# Nanobody design against a DUF3883 domain-containing protein

The target is a DUF3883 domain-containing protein from *Limosilactobacillus reuteri*.

Target sequence: MTGLQGEHFVMKYERNQLKGYKKLQHKIEQVSVTKGDGLGFDVLSFNTDGSEKHIEVKTTTDKKNTPFHISQNELLYSKEESSSYWLYRVYDLNGDPKIKKYHGNLENYFSFTPTSYISSEKETR

Starting nanobody (the binder), numbered sequentially along the chain: QVQLVESGGGSVQAGGSLRLSCAASGYLSDLALVAWFRQAPGKGDERVAVIFIRSGITNYADSVKGRFTISQDNAKNTVYLQMNSLKPEDTALYYCASVGRGGRPGGGVNWGQGTQVTVSS

Here is the predicted structure of the unmutated complex.
């Protein structure tokens, strides 16, 4: 699956970024290995000072500006835990994969368009 | 490292209620969030509910909205899942997870072992 391939690419990238920090490197974890991304992010990693990175991965085989889907929970998480939250856009997945990184509240970087609605019958008088 | 212990599972008839507990070994104030998950037979894991500890903001899976309520008791360092109007489809192993507050070294992600809930028709 494209999403799992993107997460594996990010796991390798983060392990490389922590070369020389073996204690932190060994703590990197793919927290979305079960179905769904239930905690609001996919990869737990670290800055070199030991502070946590909570990384959400959004993957495409296309270019970096390709729109992506985000849940209300993921957006809320980016606002509540902005100091730790990262979005990694993995793009050109089947060619030369690259990462564009965004730190903190996603409302600072993107415009959002609702794509689904919950319907309820109107009250009748 | 925070340890999580679930309790309160059991068997109940459809339409019944249960209250699950997720007891943390440390302070809830050191956590960013606590979430409840369930794993039904032959299905993948589903996040049922989440609470952001500092703000108290909650979110629910569509399948449980209006029936389940997540809450916190900071004095007891425990997060609860109140489950009302239970259906046979709610039968699962229920477990909690926590995320340490951001920016603190070693907080991490912690997983509980789970408590079984069985709902009979």
């Amino acid at each position: 699956m494209t999403g799992l391939q993107g997460e594996h690419f990010v796991m390798k990238y983060e392990r490389n970024q922590l070369k020389g920090y073996k204690k932190l490197q060994h703590k990197i974890e793919q927290v979305s290995v079960t179905k769904g991304d239930g905690l609001g992010f996919d990869v737990l990693s670290f800055n070199t000072d030991g502070s946590e990175k909570h990384i959400e991965v959004k993957t495409t085989t296309d270019k970096k500006n390709t729109p992506f889907h985000i849940s209300q929970n993921e957006l809320l998480y980016s606002k509540e835990e902005s100091s730790s939250y990262w979005l990694y856009r993995v793009y050109d997945l089947n060619g030369d994969p690259k990462i564009k990184k965004y730190h903190g509240n996603l409302e600072n970087y993107f415009s959002f368009t609702p794509t689904s609605y919950i319907s309820s019958e109107k009250e009748t008088r | 490292q925070v340890q999580l212990v679930e309790s309160g599972g059991g068997s109940v008839q459809a339409g019944g209620s249960l209250r699950l507990s997720c007891a943390a070994s440390g302070y809830l104030s050191d956590l960013a969030l606590v979430a409840w998950f369930r794993q039904a037979p032959g299905k993948g894991d589903e996040r049922v509910a989440v609470i952001f500890i500092r703000s108290g903001i909650t979110n629910y899976a569509d399948s449980v909205k209006g029936r389940f309520t997540i809450s916190q008791d900071n004095a007891k360092n425990t997060v609860y899942l109140q489950m009302n109007s239970l259906k046979p489809e709610d039968t699962a192993l229920y477990y909690c997870a926590s995320v340490g507050r951001g920016g603190r070294p070693g907080g991490g992600v912690n997983w509980g072992q789970g408590t079984q809930v069985t709902v009979s028709s």

All structures and binding effects described here are computed, and only experiments could confirm them.

## CDR1 and CDR2 beside the target helix

Think of swapping the binder's Leu33 to Trp as a predicted downgrade from the starting design. In CDR1, leucine rests against the target's Leu39 and Tyr77, whereas the tryptophan variant cannot be placed reliably on the target. The indole ring may be too large for this hydrophobic spot.

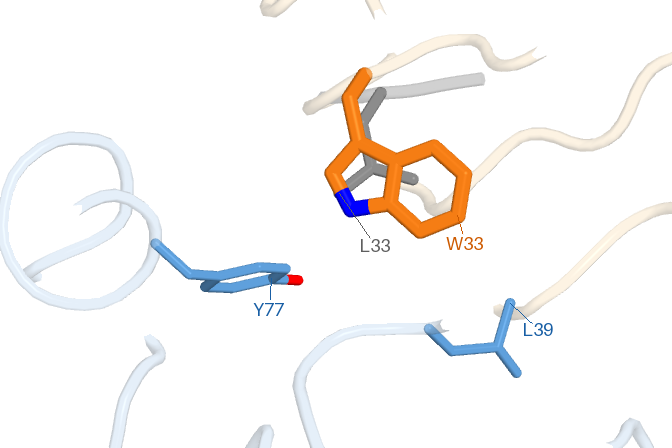
Leu33 to Trp near the target's Leu39 and Tyr77, with the old side chain gray, the new one orange and target residues blue. Dashes in these pictures mark polar contacts in a single prediction; the text goes by what most predictions agree on, which may be fewer bonds.

With Ile57 to Ala in CDR2, engagement with the target likely intensifies. Isoleucine lies against the target's helical Leu76, while alanine only grazes Glu80. Elsewhere, the binder's Asp62 gains contact with target Ile118, and its Trp111 with target Lys35. The smaller side chain may let the nanobody settle differently, and this variant becomes the best design so far.

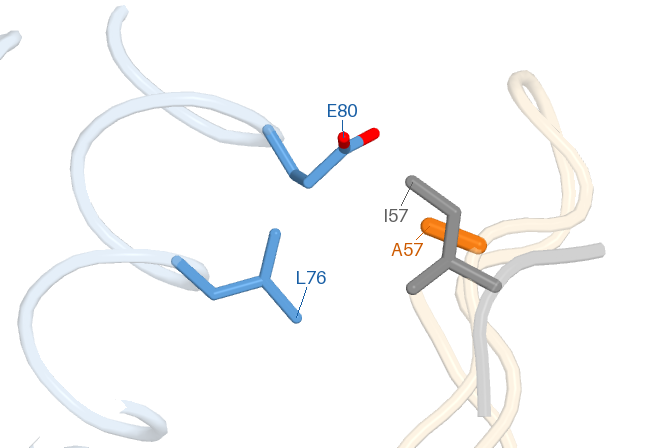
Ile57 to Ala, with the target's Leu76 and Glu80.

## The CDR3 loop and position 55 of CDR2

There is reason to expect that Gly103 to Asp in CDR3 makes binding weaker. Neither residue holds a lasting contact with the target, and the binder's Tyr95 even gains one with target Lys35, so the contacts leave the decline unexplained. A negative charge may be unwelcome in a loop that approaches the target's acidic Glu52.

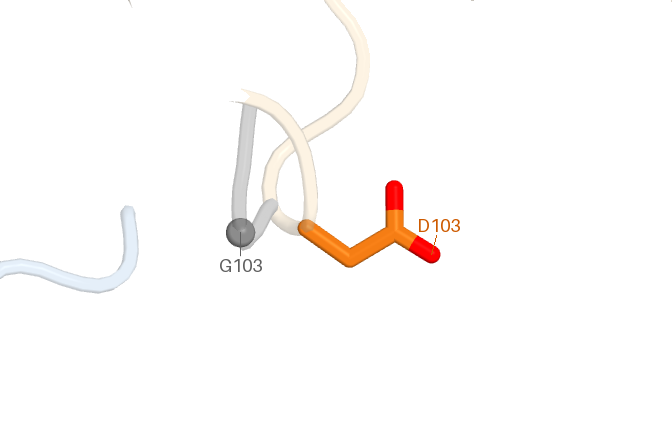
Gly103 to Asp, with no target residue close enough to draw.

Ser55 to Phe in CDR2 amounts to a major downgrade in predicted binding. Serine forms a hydrogen bond with the target's Glu80, and with phenylalanine no dependable complex emerges. The ring has no hydroxyl to offer the carboxylate, and it brings nonpolar bulk to a polar site.

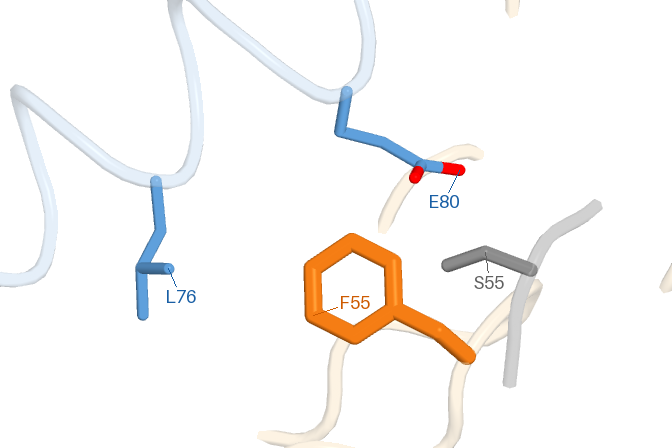
Ser55 to Phe, with the target's Leu76 and Glu80.

The Gly100 to Gln variant's engagement with the target likely fades. This CDR3 glycine brushes the target's Glu52 and His54, while glutamine brushes only His54. The binder gains a salt bridge from Arg47 to target Asp37 and a backbone hydrogen bond from Gly107 to target Glu52, but loses its contacts with Ile118 and Lys35. Adding a side chain may reshape the loop and shift the whole interface.

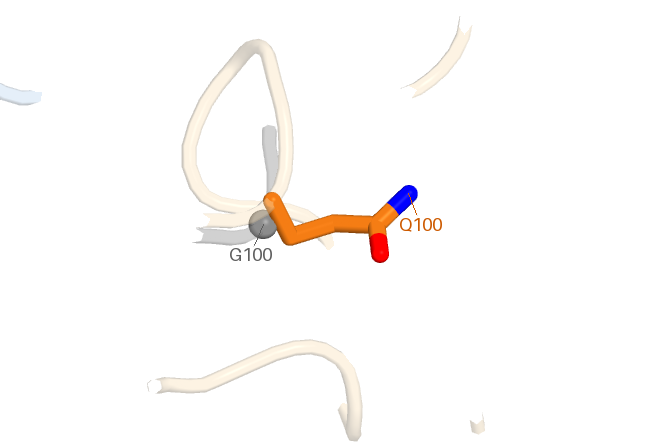
Gly100 to Gln, with no target residue near enough to show.

Arg104 to Ile, also in CDR3, can be expected to make binding much weaker. The arginine has no persistent partner on the target, yet the isoleucine variant finds no reliable binding position. The contacts do not account for this, though lost positive charge or an altered loop shape could contribute.

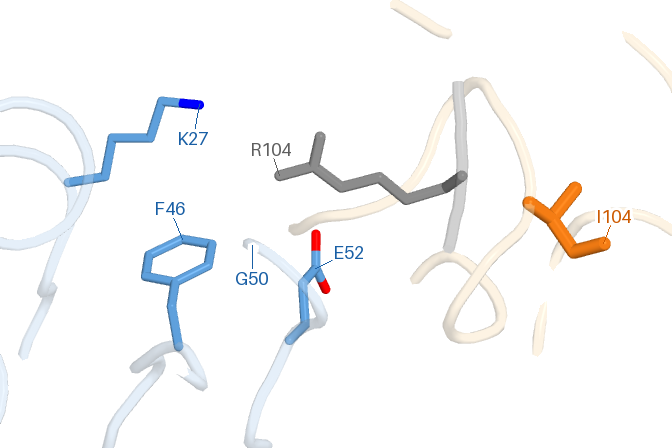
Arg104 to Ile, with the target's Lys27, Phe46, Gly50 and Glu52.

Think of the binder's Gly100 to Lys as a steep predicted downgrade. Glycine's light contact with the target's Glu52 and His54 gives way to an uncertain complex, even though lysine's charge could complement the glutamate. Since glutamine also fares worse here, the loop probably needs glycine's compactness or flexibility.

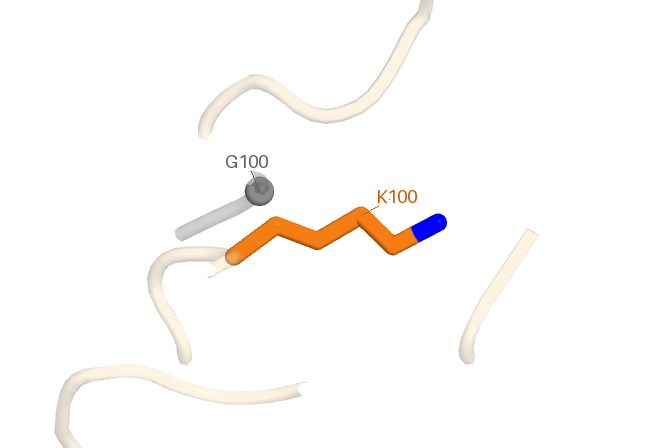
Gly100 to Lys, with no target residue within drawing range.

With Gly108 to Ser in CDR3, engagement likely fades sharply. The glycine backbone forms a hydrogen bond with Glu52 on a target strand, and the serine variant has no well-defined placement. A backbone that comes this close to the target may leave no room for a side chain.

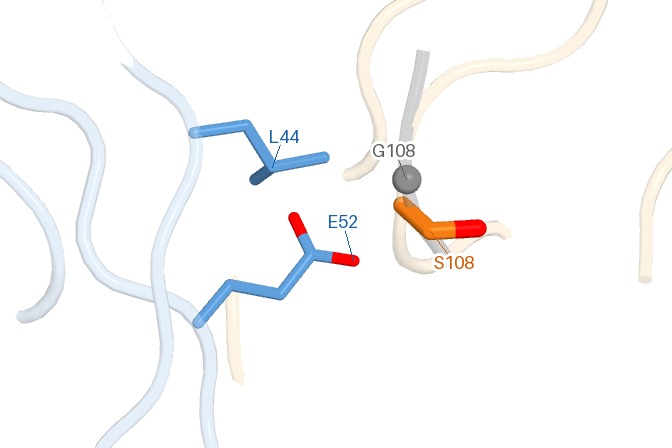
Gly108 to Ser, with the target's Leu44 and Glu52.

There is reason to expect that the binder's Gly108 to Ala makes binding far weaker. Again, no trustworthy complex replaces the one in which glycine bonds to the target's Glu52. Alanine adds only a methyl group, which suggests that the difficulty is space or backbone geometry, and not serine's polarity.

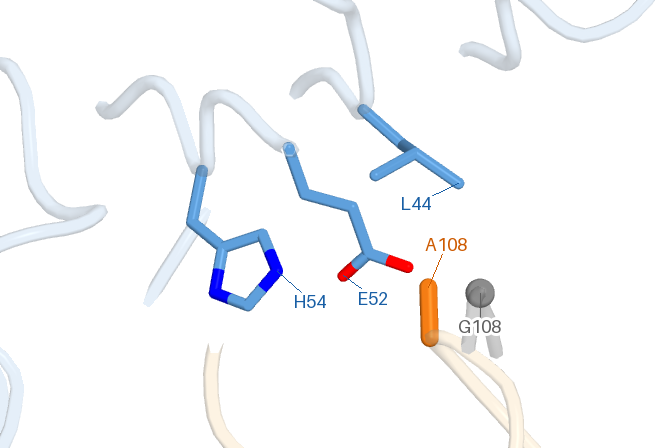
Gly108 to Ala, with the target's Leu44, Glu52 and His54.

## CDR2 along the helix

Think of Val50 to Thr in CDR2 as a major upgrade to predicted binding. Both residues make only glancing contact with the target's Asn73, and the visible changes lie elsewhere. The binder's Arg47 trades its hydrogen bond with Asn73 for a salt bridge to target Asp37, its Asn59 comes against Asn73, and its Trp111 leaves target Lys35.

Threonine keeps valine's branched shape while replacing a methyl with a hydroxyl, which may suit these polar surroundings and help its neighbors rearrange. The salt bridge alone is an unlikely explanation, since it also appears with Gln100. Thr50 joins Ala57 in the best design so far.

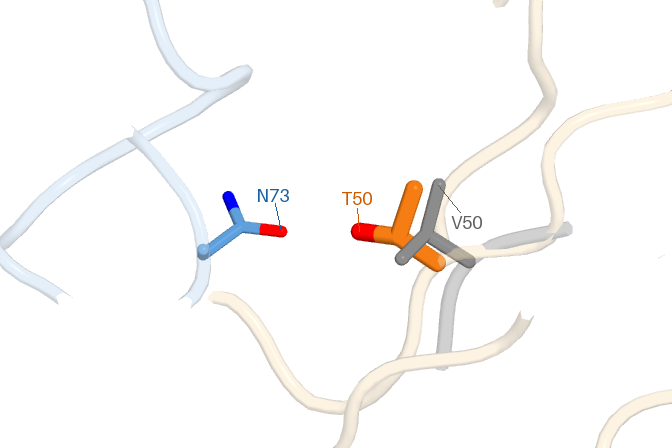
Val50 to Thr, with the target's Asn73.

When the binder's Ala57 is swapped back to Ile, engagement likely remains steady. Isoleucine recovers the contact with target Leu76 in place of alanine's faint one with Glu80. Alanine's earlier advantage therefore seems to depend on context and is no longer evident with Thr50 present. Ala57 is retained.

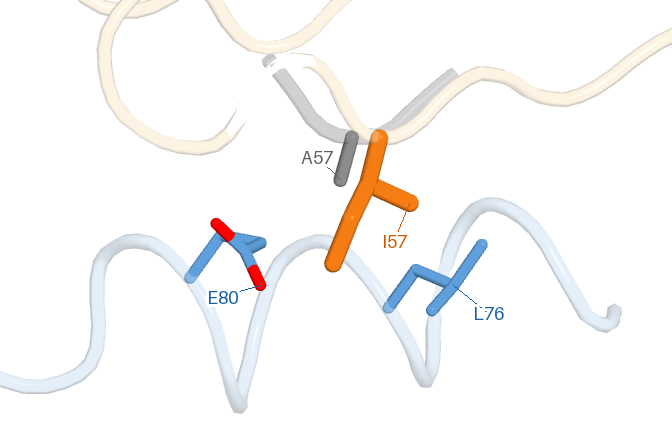
Ala57 to Ile, with the target's Leu76 and Glu80.

## The CDR loops across the target's strands and helix

There is reason to expect that Gly103 to Arg in CDR3 makes binding stronger. Where glycine has no regular partner, arginine forms a hydrogen bond with the backbone of target Asp49 and lies along Gly50 and Ser51. The binder's Val99 also gains contact with target His54, although its Arg101 loses a salt bridge to target Glu81. A long, positive side chain appears to reach and complement this acidic stretch, consistent with the poorer result for aspartate. Arg103 is carried into the best design so far.

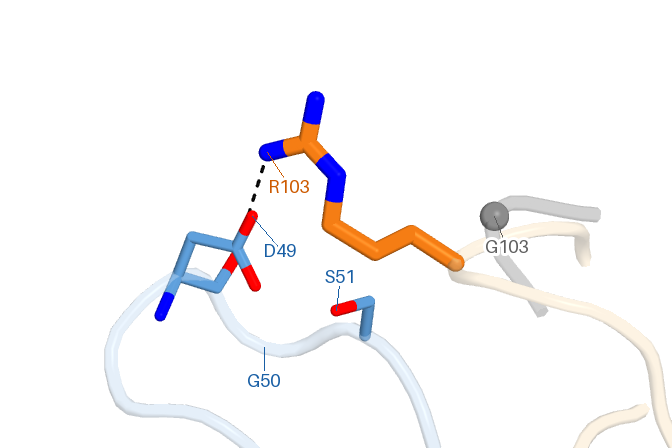
Gly103 to Arg, with the target's Asp49, Gly50 and Ser51.

Ala32 to Asn in CDR1 is a large predicted downgrade. Alanine sits against the target's Glu81, and asparagine keeps that contact and adds a hydrogen bond. However, the binder's Val99 loses touch with target His54. The larger residue may disturb the neighboring CDR3 at a cost that the new bond cannot repay.

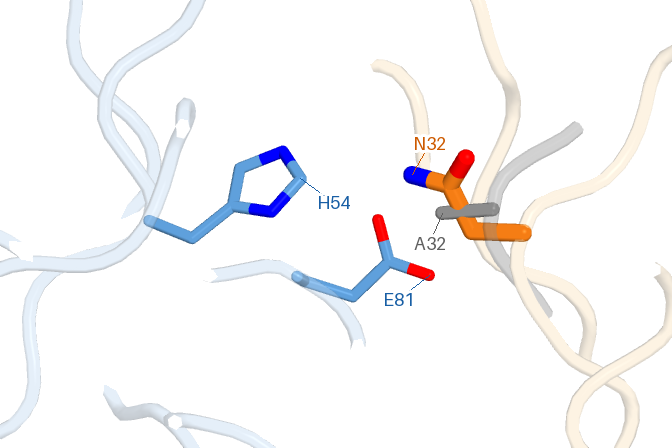
Ala32 to Asn, with the target's His54 and Glu81.

The Phe52 to Asn variant's engagement likely falls away steeply. This CDR2 phenylalanine spans the target's Leu76, Tyr77, Glu80 and Glu81, and without it the binding position becomes uncertain. A small polar amide presumably cannot replace the broad nonpolar face that the ring presents to the helix.

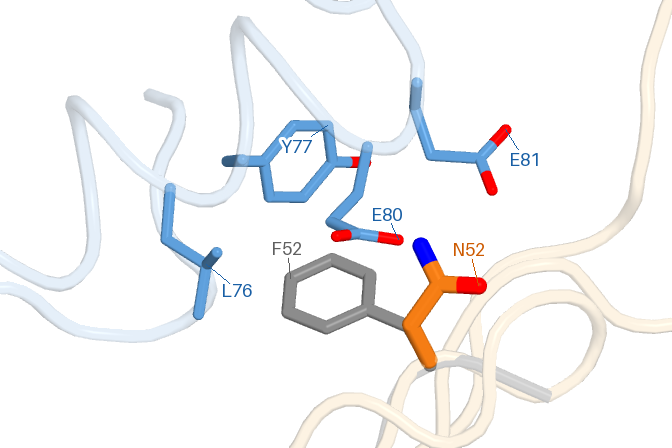
Phe52 to Asn, laid onto the earlier design's pose, with the target's Leu76, Tyr77, Glu80 and Glu81.

The binder's Ser55 to Ile can be expected to make binding much weaker. It removes the hydroxyl that bonds to target Glu80, and no credible complex results. Aliphatic and aromatic replacements thus behave alike, pointing to a need for small size, hydrogen bonding or both.

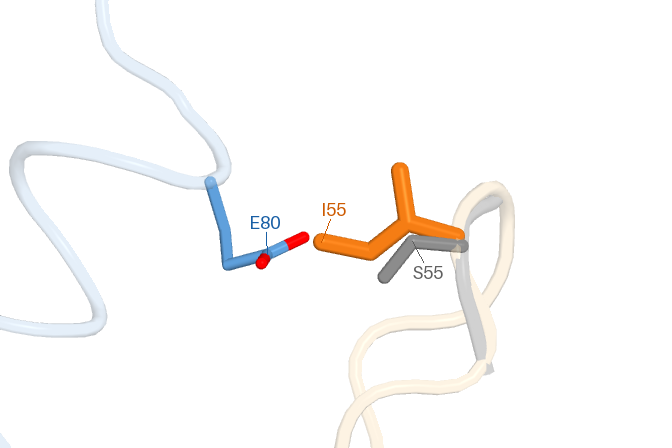
Ser55 to Ile, laid onto the earlier design's pose, with the target's Glu80.

Think of Val99 to Ile in CDR3 as a substantial downgrade to predicted binding. Valine nestles among the target's Leu39, Phe41 and His54, while isoleucine keeps only the latter two. Renewed contacts from binder Arg101 to target Glu81 and from binder Trp111 to target Lys35 do not compensate. The site seems so closely fitted that one extra carbon upsets it.

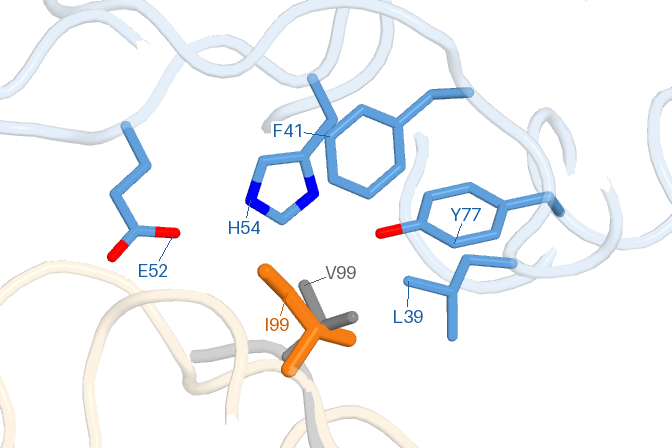
Val99 to Ile, with the target's Leu39, Phe41, Glu52, His54 and Tyr77.

With the binder's Arg103 swapped to Lys, engagement likely holds steady. Lysine still lies along the target's Gly50 and Ser51 but lacks the hydrogen bond to the Asp49 backbone. Length and positive charge therefore appear to matter more than that bond. Arg103 stays.

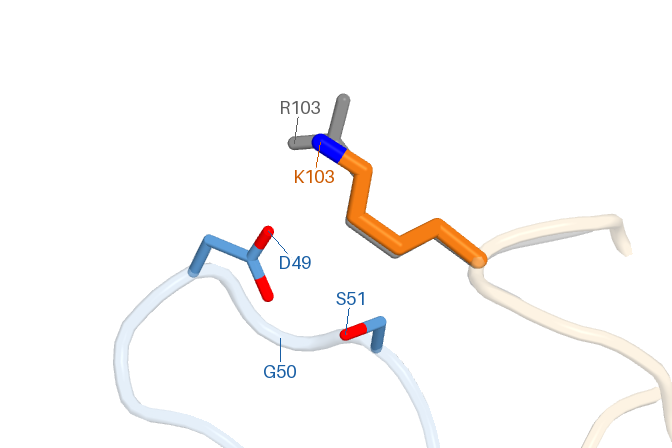
Arg103 to Lys, with the target's Asp49, Gly50 and Ser51.

## The interface as a whole

The best design overall carries Val50 to Thr, Ile57 to Ala and Gly103 to Arg. Its interface is modelled with confidence, and it is predicted to bind far better than the starting nanobody.

Final sequence: QVQLVESGGGSVQAGGSLRLSCAASGYLSDLALVAWFRQAPGKGDERVATIFIRSGATNYADSVKGRFTISQDNAKNTVYLQMNSLKPEDTALYYCASVGRGRRPGGGVNWGQGTQVTVSS

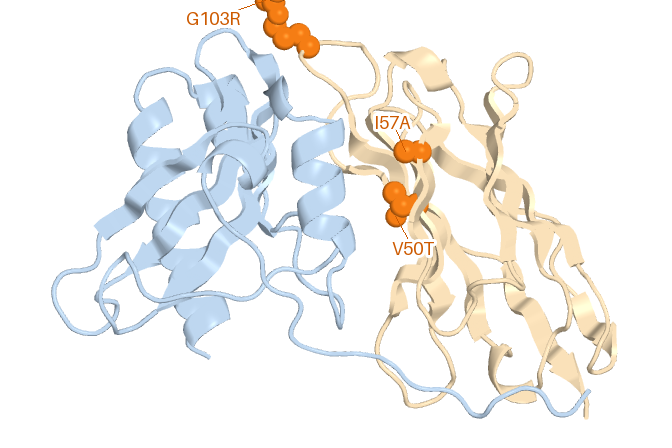
The final complex, with the target pale blue, the binder pale orange and side chains that differ from the start as orange spheres.

The predictions favor closely fitted nonpolar residues around the target's Leu39 and Phe41. The binder's Val99 meets both, while its Phe37, Val109 and Trp111 also contact Leu39. Nearby, binder Arg47 pairs with target Asp37, although swaps at these supporting positions remain untested.

Along the target helix and on to Glu81, they favor the binder's aromatic Phe52, a moderately sized Leu33, a small Ala32 and the hydroxyl of Ser55 facing Glu80. Threonine is preferred to valine at binder position 50, beside target Asn73, and with it position 57 accepts either alanine or isoleucine.

Near the target's Asp49 to His54, they favor a CDR3 that keeps Gly100, Gly108 and Arg104 and carries a long, positive side chain at position 103. The changes to avoid in the binder are added bulk at 32, 33 or 99, side chains at 100 or 108, an acid at 103, large nonpolar residues at 55 or 104, and loss of the ring at 52.